Interviewer: The target is a stress-response A/B barrel domain-containing protein from Burkholderiales, possibly just one domain of it.

Target sequence: MIKHIVMWNIRGETADKKRVSALFVKSRFETLIGVIPGLTSLEVGLDTSGVDYACDVVLYTEFADQQALENYATHPEHLRVKQEIGDLRISRYQVDYPWDVAETVERAI

Starting nanobody, numbered sequentially along the chain: QVQLQESGGGLVQAGGSLRLSCAASGSSLSSYYTTWYRQAPGKQREWVATMLPGGGTVYASSVEGRFTLSRDNAKNTVYLQMNSLKPEDTAVYYCNLIKGTVSYWGQGTQVTVSS

Structure prediction before any mutation:
């Protein structure tokens, strides 16, 4: 399993405008649930900390394997979402890593 | 079945204004994300602005401050007021309604801004 975690800052001159835009981004990514092959988990979170170094939005995704993640990058439904949210995302930070729950539990003990 | 009719396009000089209309039939606009896209010749379709079902609005940076969305629920119509028009705003403008994965498109209205 691959975890693909992306954080964005969202364009907006006020916290209220950023919140409306973040909710819109969240709603568009949630349309990918059940339509992307090998996308096994999707969650979008909005920051509540308000600290200066926080991003505004996180996309948390899990993919069955690396090929599923690569296919997602060019999938027509993902490209639709990117078109719908336009230039609302003004910075991007990303971590991708492999994960196996059974292996992780054994190593932690 | 939802049907959309765009109108209000035309030829205008730079600095001018136009108001586009997207009239819907078959369902209430208030249950949809109502989006304007535009497409210039030889370019990909570009997102312009969206009204959320709750009435919140979001704009592309290229139009923010110049374009304003509004909705008249009695007429089941969304308006795009376009002020301070520039030659780069020249395009066919499309109205799009989205709810989940369901999407409806209008046929488009031409906006031409001369310098």
């Amino acid at each position: 399993m691959i975890k693909h975690i992306v954080m964005w800052n969202i364009r907006g001159e006020t916290a209220d405008k950023k919140r409306v835009s973040a909710l819109f981004v969240k709603s568009r990514f949630e349309t990918l649930i059940g339509v992307i092959p090998g996308l096994t988990s999707l969650e979008v979170g909005l920051d509540t900390s308000g600290v200066d170094y926080a991003c505004d939005v996180v996309l948390y995704t899990e993919f069955a394997d690396q090929q599923a993640l690569e296919n997602y990058a060019t999938h027509p439904e993902h490209l639709r979402v990117k078109q719908e949210i336009g230039d609302l995302r003004i910075s991007r930070y990303q971590v991708d890593y492999p994960w196996d729950v059974a292996e992780t539990v054994e190593r932690a003990i | 079945q939802v049907q959309l009719q765009e109108s209000g396009g035309g030829l205008v000089q730079a600095g001018g204004s136009l108001r586009l209309s997207c009239a819907a039939s078959g369902s209430s606009l208030s249950s949809y994300y109502t989006t304007w896209y535009r497409q210039a010749p030889g370019k990909q379709r570009e997102w312009v602005a969206t009204m959320l079902p709750g009435g919140g609005t979001v704009y592309a940076s290229s139009v923010e401050g110049r374009f304003t969305l509004s909705r008249d629920n009695a007429k089941n119509t969304v308006y795009l007021q376009m002020n301070s028009l520039k030659p780069e705003d020249t395009a066919v403008y499309y109205c799009n309604l989205i709810k989940g994965t369901v999407s409806y498109w209008g046929q488009g209205t031409q906006v031409t801004v001369s310098s």

Designer: Every structure and binding effect here is a prediction, and none has been measured.

Interviewer: The first candidate changes G to P at position 56, in the binder's CDR2. What happens?

Designer: Computed binding holds steady. G56 only grazes the target's V20, while the proline ring rests against it. That added nonpolar contact brings no clear benefit, so the starting sequence remains the working design.

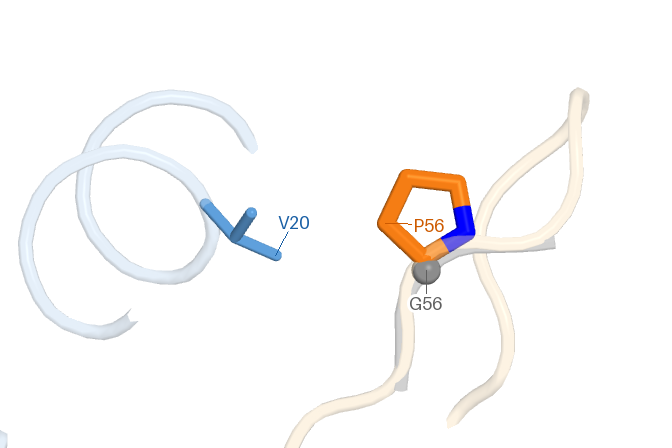
G to P at position 56 beside target V20, with the old side chain in gray, the new one in orange and target residues in blue. Only one of the repeated predictions is pictured each time, with dashes for its possible hydrogen bonds; the text goes by what most predictions agree on, which may be fewer bonds.

Interviewer: What about Y to R at position 33, in CDR1?

Designer: That is expected to reduce affinity. Y33 lies against F24 and S27 on a target helix and hydrogen-bonds to S27. With arginine, the complex has no reliable placement. A flexible, charged chain is probably a poor substitute for a ring beside F24, so tyrosine stays.

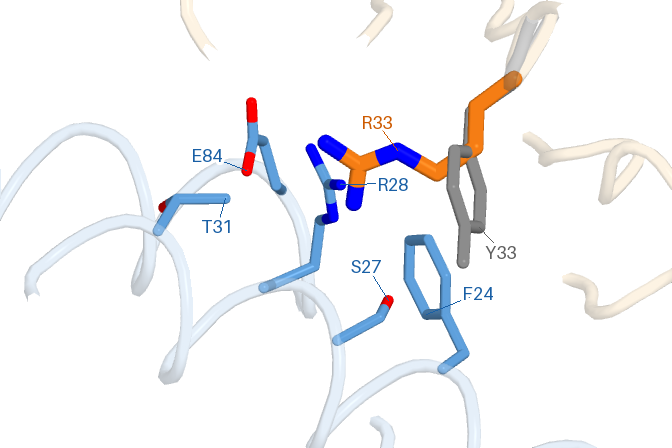
Y to R at position 33, overlaid on the earlier pose near target F24, S27 and R28.

Interviewer: And Y to I at position 59, in CDR2?

Designer: The modelled interface deteriorates, and the edit is dropped. Y59 hydrogen-bonds through its backbone to R11 in a target loop, and the variant's binding position is uncertain. Isoleucine has the same backbone atoms, so the contacts don't explain the loss, though branching close to the main chain might disturb it.

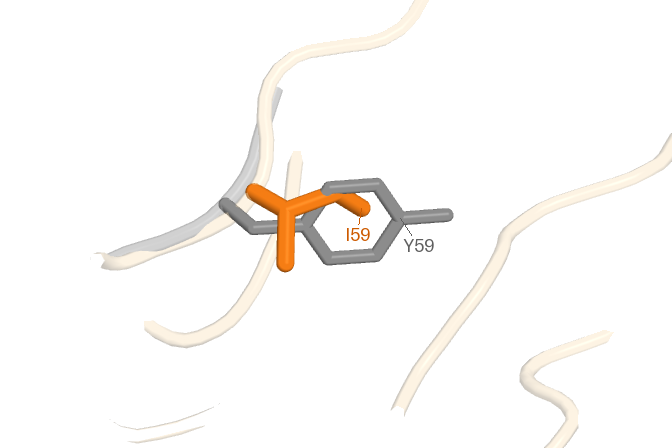
Y to I at position 59, with no target residue near enough to draw.

Interviewer: Suppose we pair T to I at position 50, in CDR2, with I to R at position 98, in CDR3.

Designer: Computed binding goes down. T50 touches target F24, and I98 sits against target R28 and E84, but the variant finds no convincing arrangement. Arginine could attract E84 or repel R28, and isoleucine might crowd F24. This candidate cannot separate those effects, and neither edit is kept.

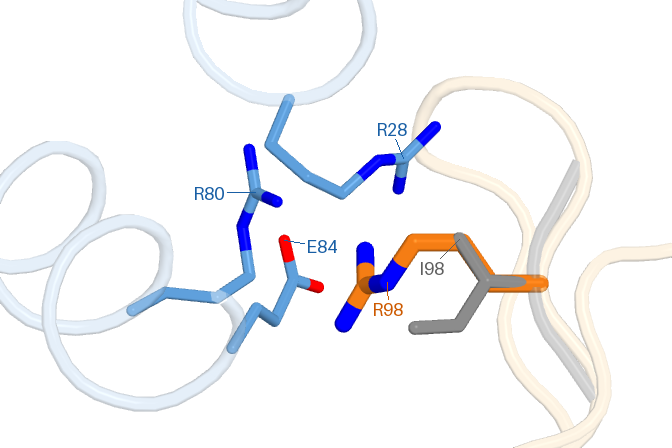
I to R at position 98, overlaid on the earlier pose near target R28, R80 and E84.

Interviewer: How does L to F at position 52 fare alongside I to P at position 98?

Designer: The pair is expected to reduce affinity and is set aside. L52, in CDR2, nestles against target V20 and F24, and the new contacts cannot be placed with confidence. Phenylalanine may be too bulky there, or proline may bend CDR3 away from target R28 and E84.

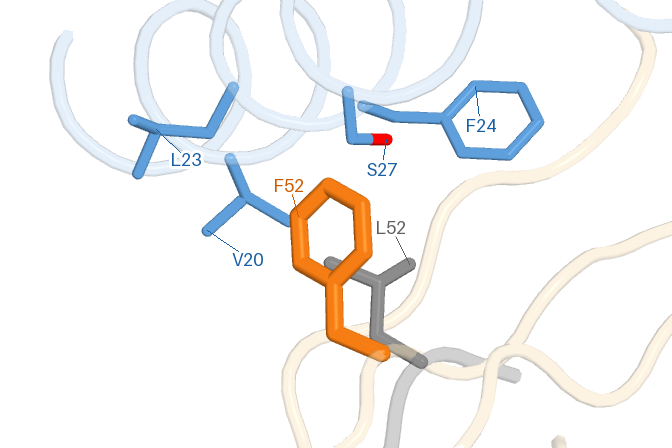
L to F at position 52, with target V20, L23, F24 and S27.

Interviewer: Take L to I at position 52 with V to L at position 58, both in CDR2.

Designer: Here the modelled interface deteriorates. L52 and V58 share the target's V20 and F24, with V58 also reaching S21. The variant has no dependable fit. Both replacements are still hydrophobic, which suggests that shape matters along this helix, though either could be responsible. The working design stands.

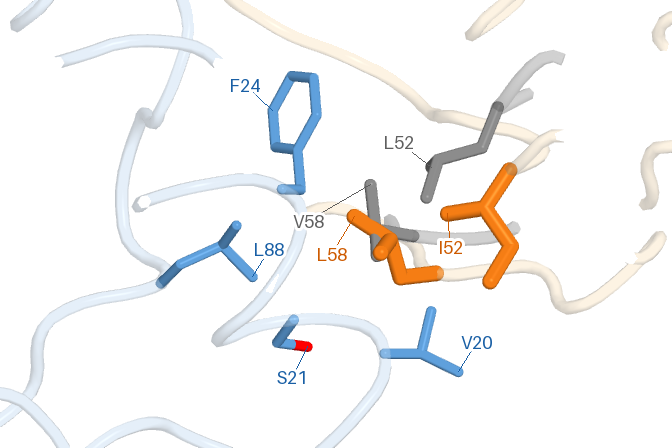
L to I at position 52 and V to L at position 58, with target V20, S21, F24 and L88.

Interviewer: What does Y to M at position 59 do?

Designer: It leaves computed binding about level and is not adopted. M59 keeps the backbone hydrogen bond to target R11, although the binder's L52 loses touch with target F24. Position 59 apparently does not need a ring, and methionine, unlike isoleucine, is unbranched.

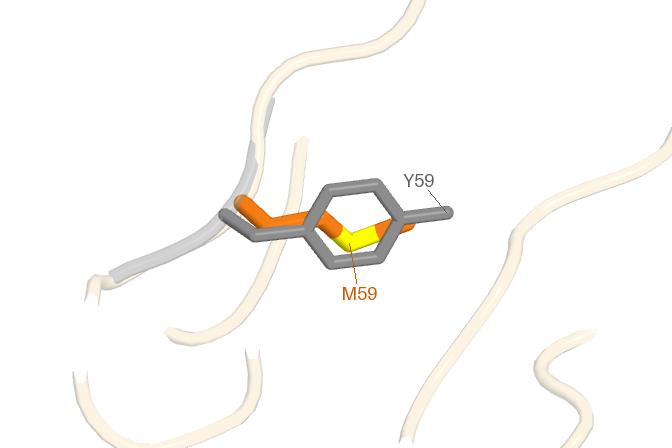
Y to M at position 59, with no target residue within drawing range.

Interviewer: And S to T at position 28, in the binder's CDR1?

Designer: Expected affinity hardly moves, so serine stays. The binder's S28 has no stable contact with the target, which would fit an extra methyl group mattering little. The variant's placement is uncertain, however, so that reading is tentative.

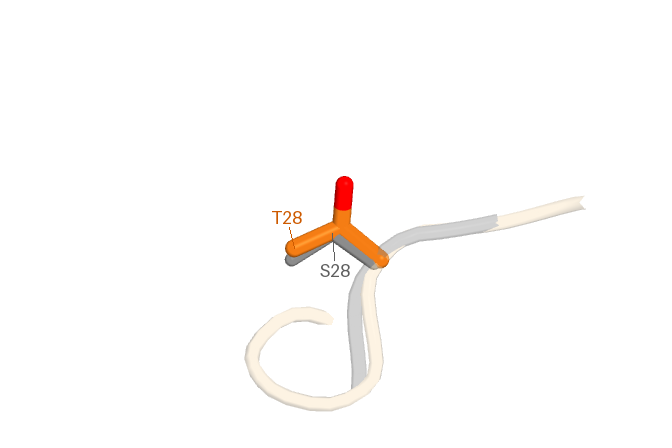
S to T at binder position 28, overlaid on the earlier pose with no target residue nearby.

Interviewer: Now combine Y to R at position 33 with Y to F at position 59.

Designer: Computed binding goes down, and both are discarded. Without a trustworthy arrangement, I can't say whether the old contacts with target F24, S27 and R11 survive. Arginine at 33 is unfavorable alone, so it could account for this without any harm from F59.

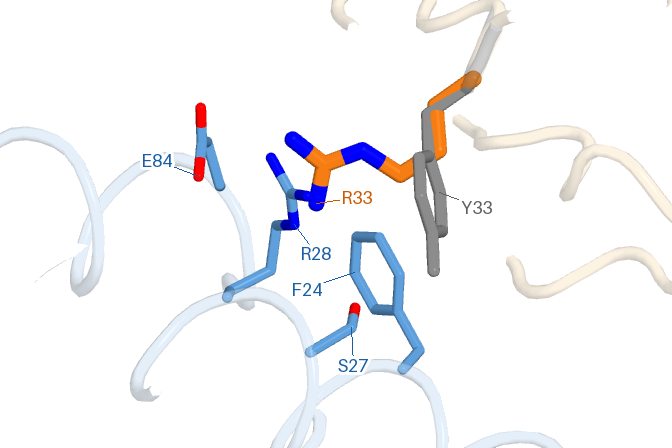
Y to R at position 33, overlaid on the earlier pose beside target F24, S27, R28 and E84.

Interviewer: What comes of Y to L at position 33 plus T to S at position 50?

Designer: Together they are expected to reduce affinity, so neither carries forward. Both original residues touch target F24, and the variant does not settle into a clear position. Losing a ring and a methyl group may leave F24 poorly covered, but I can't divide the cost between them.

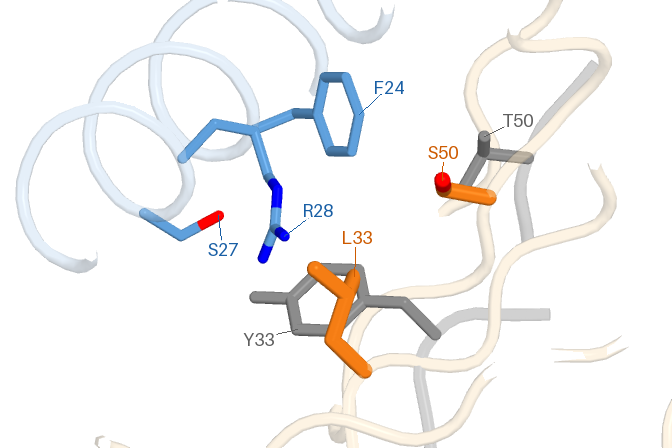
Y to L at position 33 and T to S at position 50, with target F24, S27 and R28.

Interviewer: How about T to W at position 50 with Y to D at position 59?

Designer: The modelled interface deteriorates, and the working design stays. T50's contact with target F24 and Y59's bond to target R11 give way to an unresolved arrangement. Tryptophan may overfill threonine's space, or aspartate may unsettle the backbone at 59.

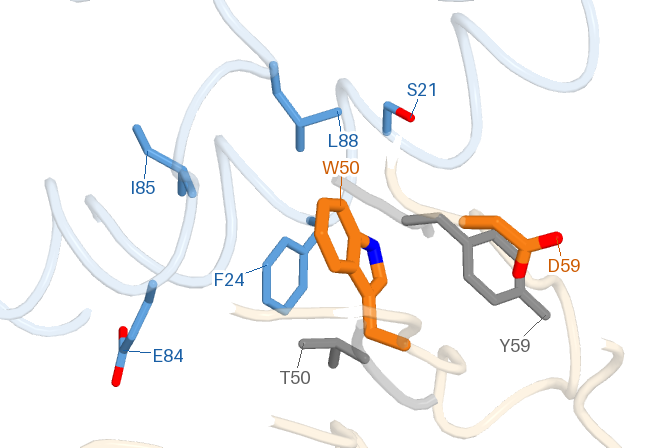
T to W at position 50 and Y to D at position 59, with target S21, F24, E84, I85 and L88.

Interviewer: What is the effect of I to M at position 98?

Designer: Computed binding goes up, and this becomes the working design. I98 touches target R28 and E84, whereas M98 holds only R28, and the binder's L52 slips off target F24. Those losses don't explain a gain. Possibly flexible methionine lies more comfortably along the nonpolar stem of R28.

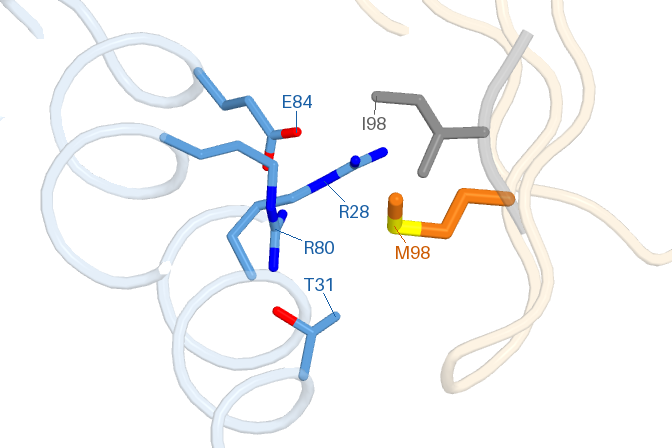
I to M at position 98, with target R28, T31, R80 and E84.

Interviewer: With M98 in place, what about T to I at position 50 alone?

Designer: The modelled interface deteriorates sharply, so threonine stays. T50 meets target F24, while the isoleucine variant cannot be positioned reliably. This isolates an edit that earlier came in a pair. The site may need threonine's compact size or its hydroxyl, since extra hydrophobic bulk does not suit it.

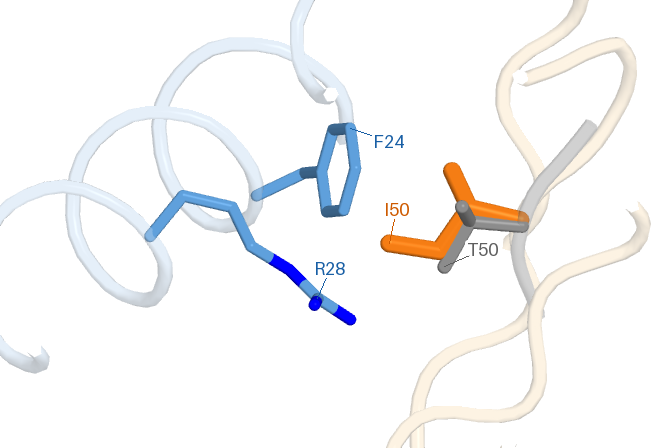
T to I at position 50, overlaid on the earlier pose near target F24 and R28.

Interviewer: And Y to R at position 33 on this working design?

Designer: It is expected to reduce affinity greatly and is dropped. Here Y33 rests only on target S27, and arginine again leaves the complex ill-defined. Besides removing the ring, it may bring a positive charge too near the target's R28.

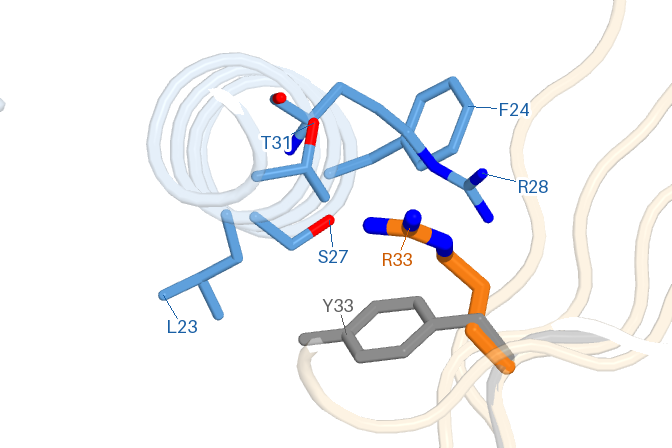
Y to R at position 33, overlaid on the earlier pose among target L23, F24, S27, R28 and T31.

Interviewer: What about Y to F at position 33?

Designer: Computed binding goes up by a large margin, making this the working design. F33 touches both F24 and S27 on the target, where Y33 reached only S27. The binder's L52 regains F24, M98 regains E84 and W47 meets G86, while Y37 and W47 let go of E84. In this setting, a ring without a hydroxyl seems to seat better against F24.

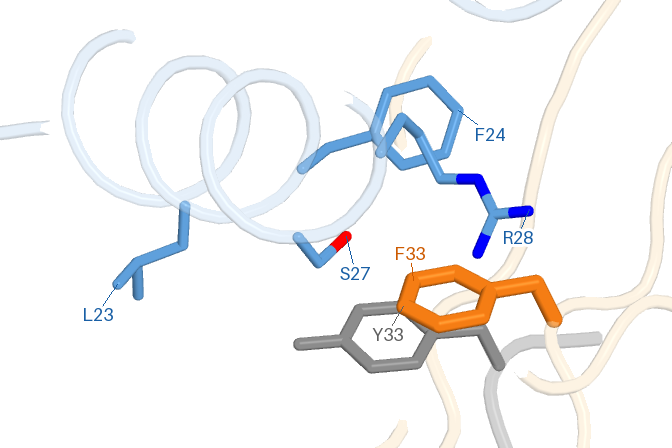
Y to F at position 33, with target L23, F24, S27 and R28.

Interviewer: Does Y to F at position 59 make a difference?

Designer: The modelled interface is essentially unchanged, and Y59 stays. F59 makes the same backbone hydrogen bond to target R11, so the tyrosine hydroxyl appears dispensable.

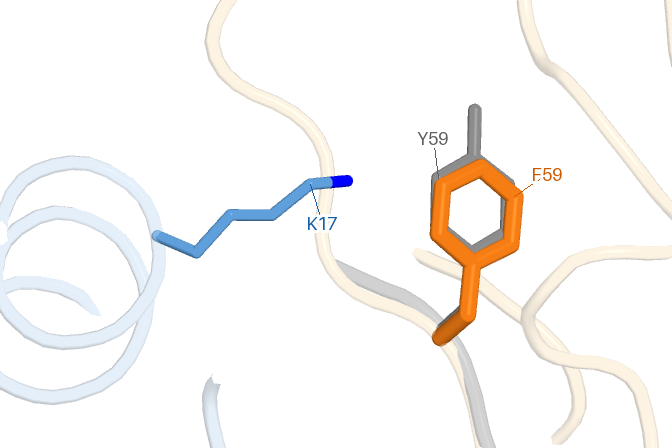
Y to F at position 59, with target K17.

Interviewer: Consider V to A at position 58 together with T to R at position 101, in CDR3.

Designer: The pair is expected to enhance affinity, and both join the working design. V58 touches target V20, S21, F24 and L88, while A58 keeps only S21. T101 merely brushes target T31, E77 and R80, whereas R101 lies against T31 and V35.

The binder's Y37 now touches target E84 and hydrogen-bonds to its backbone, W47 gains I85, and L52 loses F24. A smaller residue at 58 may let the framework settle closer, or arginine's reach may supply the benefit. Neither edit appears alone, so neither gets the credit.

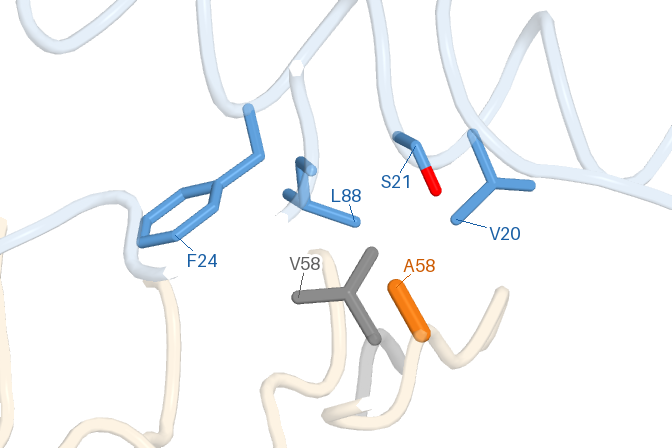
V to A at position 58, with target V20, S21, F24 and L88.

Interviewer: What happens with F to Y at position 33?

Designer: Computed binding stays about the same, and F33 is retained. Both rings contact target F24 and S27. That tempers the earlier gain from phenylalanine: the hydroxyl is tolerated here, and what seems to matter is whether the ring reaches F24.

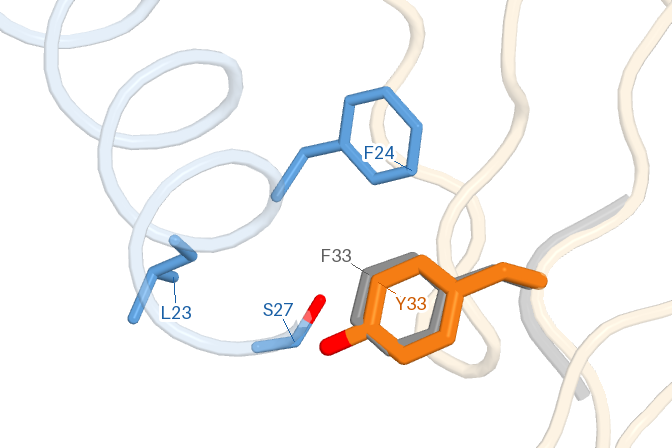
F to Y at position 33, with target L23, F24 and S27.

Interviewer: Which design comes out best overall?

Designer: The one carrying Y to F at position 33, V to A at position 58, I to M at position 98 and T to R at position 101. Its computed binding is far above the starting design's, and its interface is predicted with confidence.

Final sequence: QVQLQESGGGLVQAGGSLRLSCAASGSSLSSYFTTWYRQAPGKQREWVATMLPGGGTAYASSVEGRFTLSRDNAKNTVYLQMNSLKPEDTAVYYCNLMKGRVSYWGQGTQVTVSS

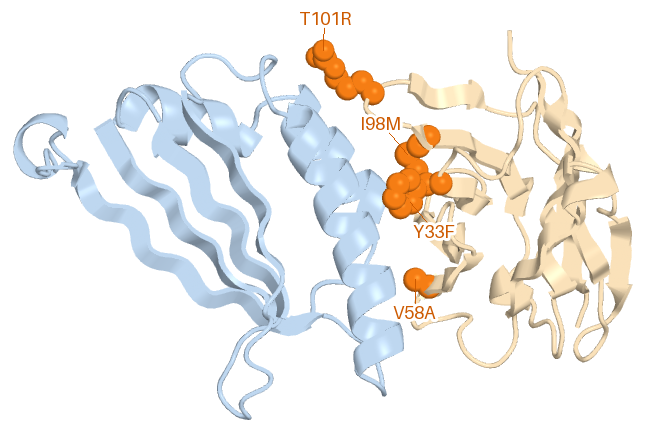
The whole final complex, with the target in pale blue, the binder in pale orange and side chains that differ from the start as orange spheres.

Interviewer: So what does this target want from a binder?

Designer: The predictions favor close-fitting cover for its F24, supplied by the binder's F33, W47, T50 and M98. That means an aromatic ring at 33, compact threonine at 50 and flexible methionine at 98, which also meets target R28 and E84. L52 covers target V20 and L23, and A58 and R101 are favored as a pair.

Polar contacts complete the modelled interface, though most are not tested by edits. The binder's E64 forms a salt bridge with target R11, S61 hydrogen-bonds to D87, and Y37 bonds to the backbone of E84. Backbone hydrogen bonds link binder R45 to target Q83, G100 to R28 and Y59 to R11, with position 59 also accepting phenylalanine or methionine.

The predictions argue against arginine at 33 and isoleucine at 50 or 59. Proline or arginine at 98, and reshaping 52 or enlarging 58, are suspect only from paired edits. Around the target's F24, fit appears to count for more than added bulk.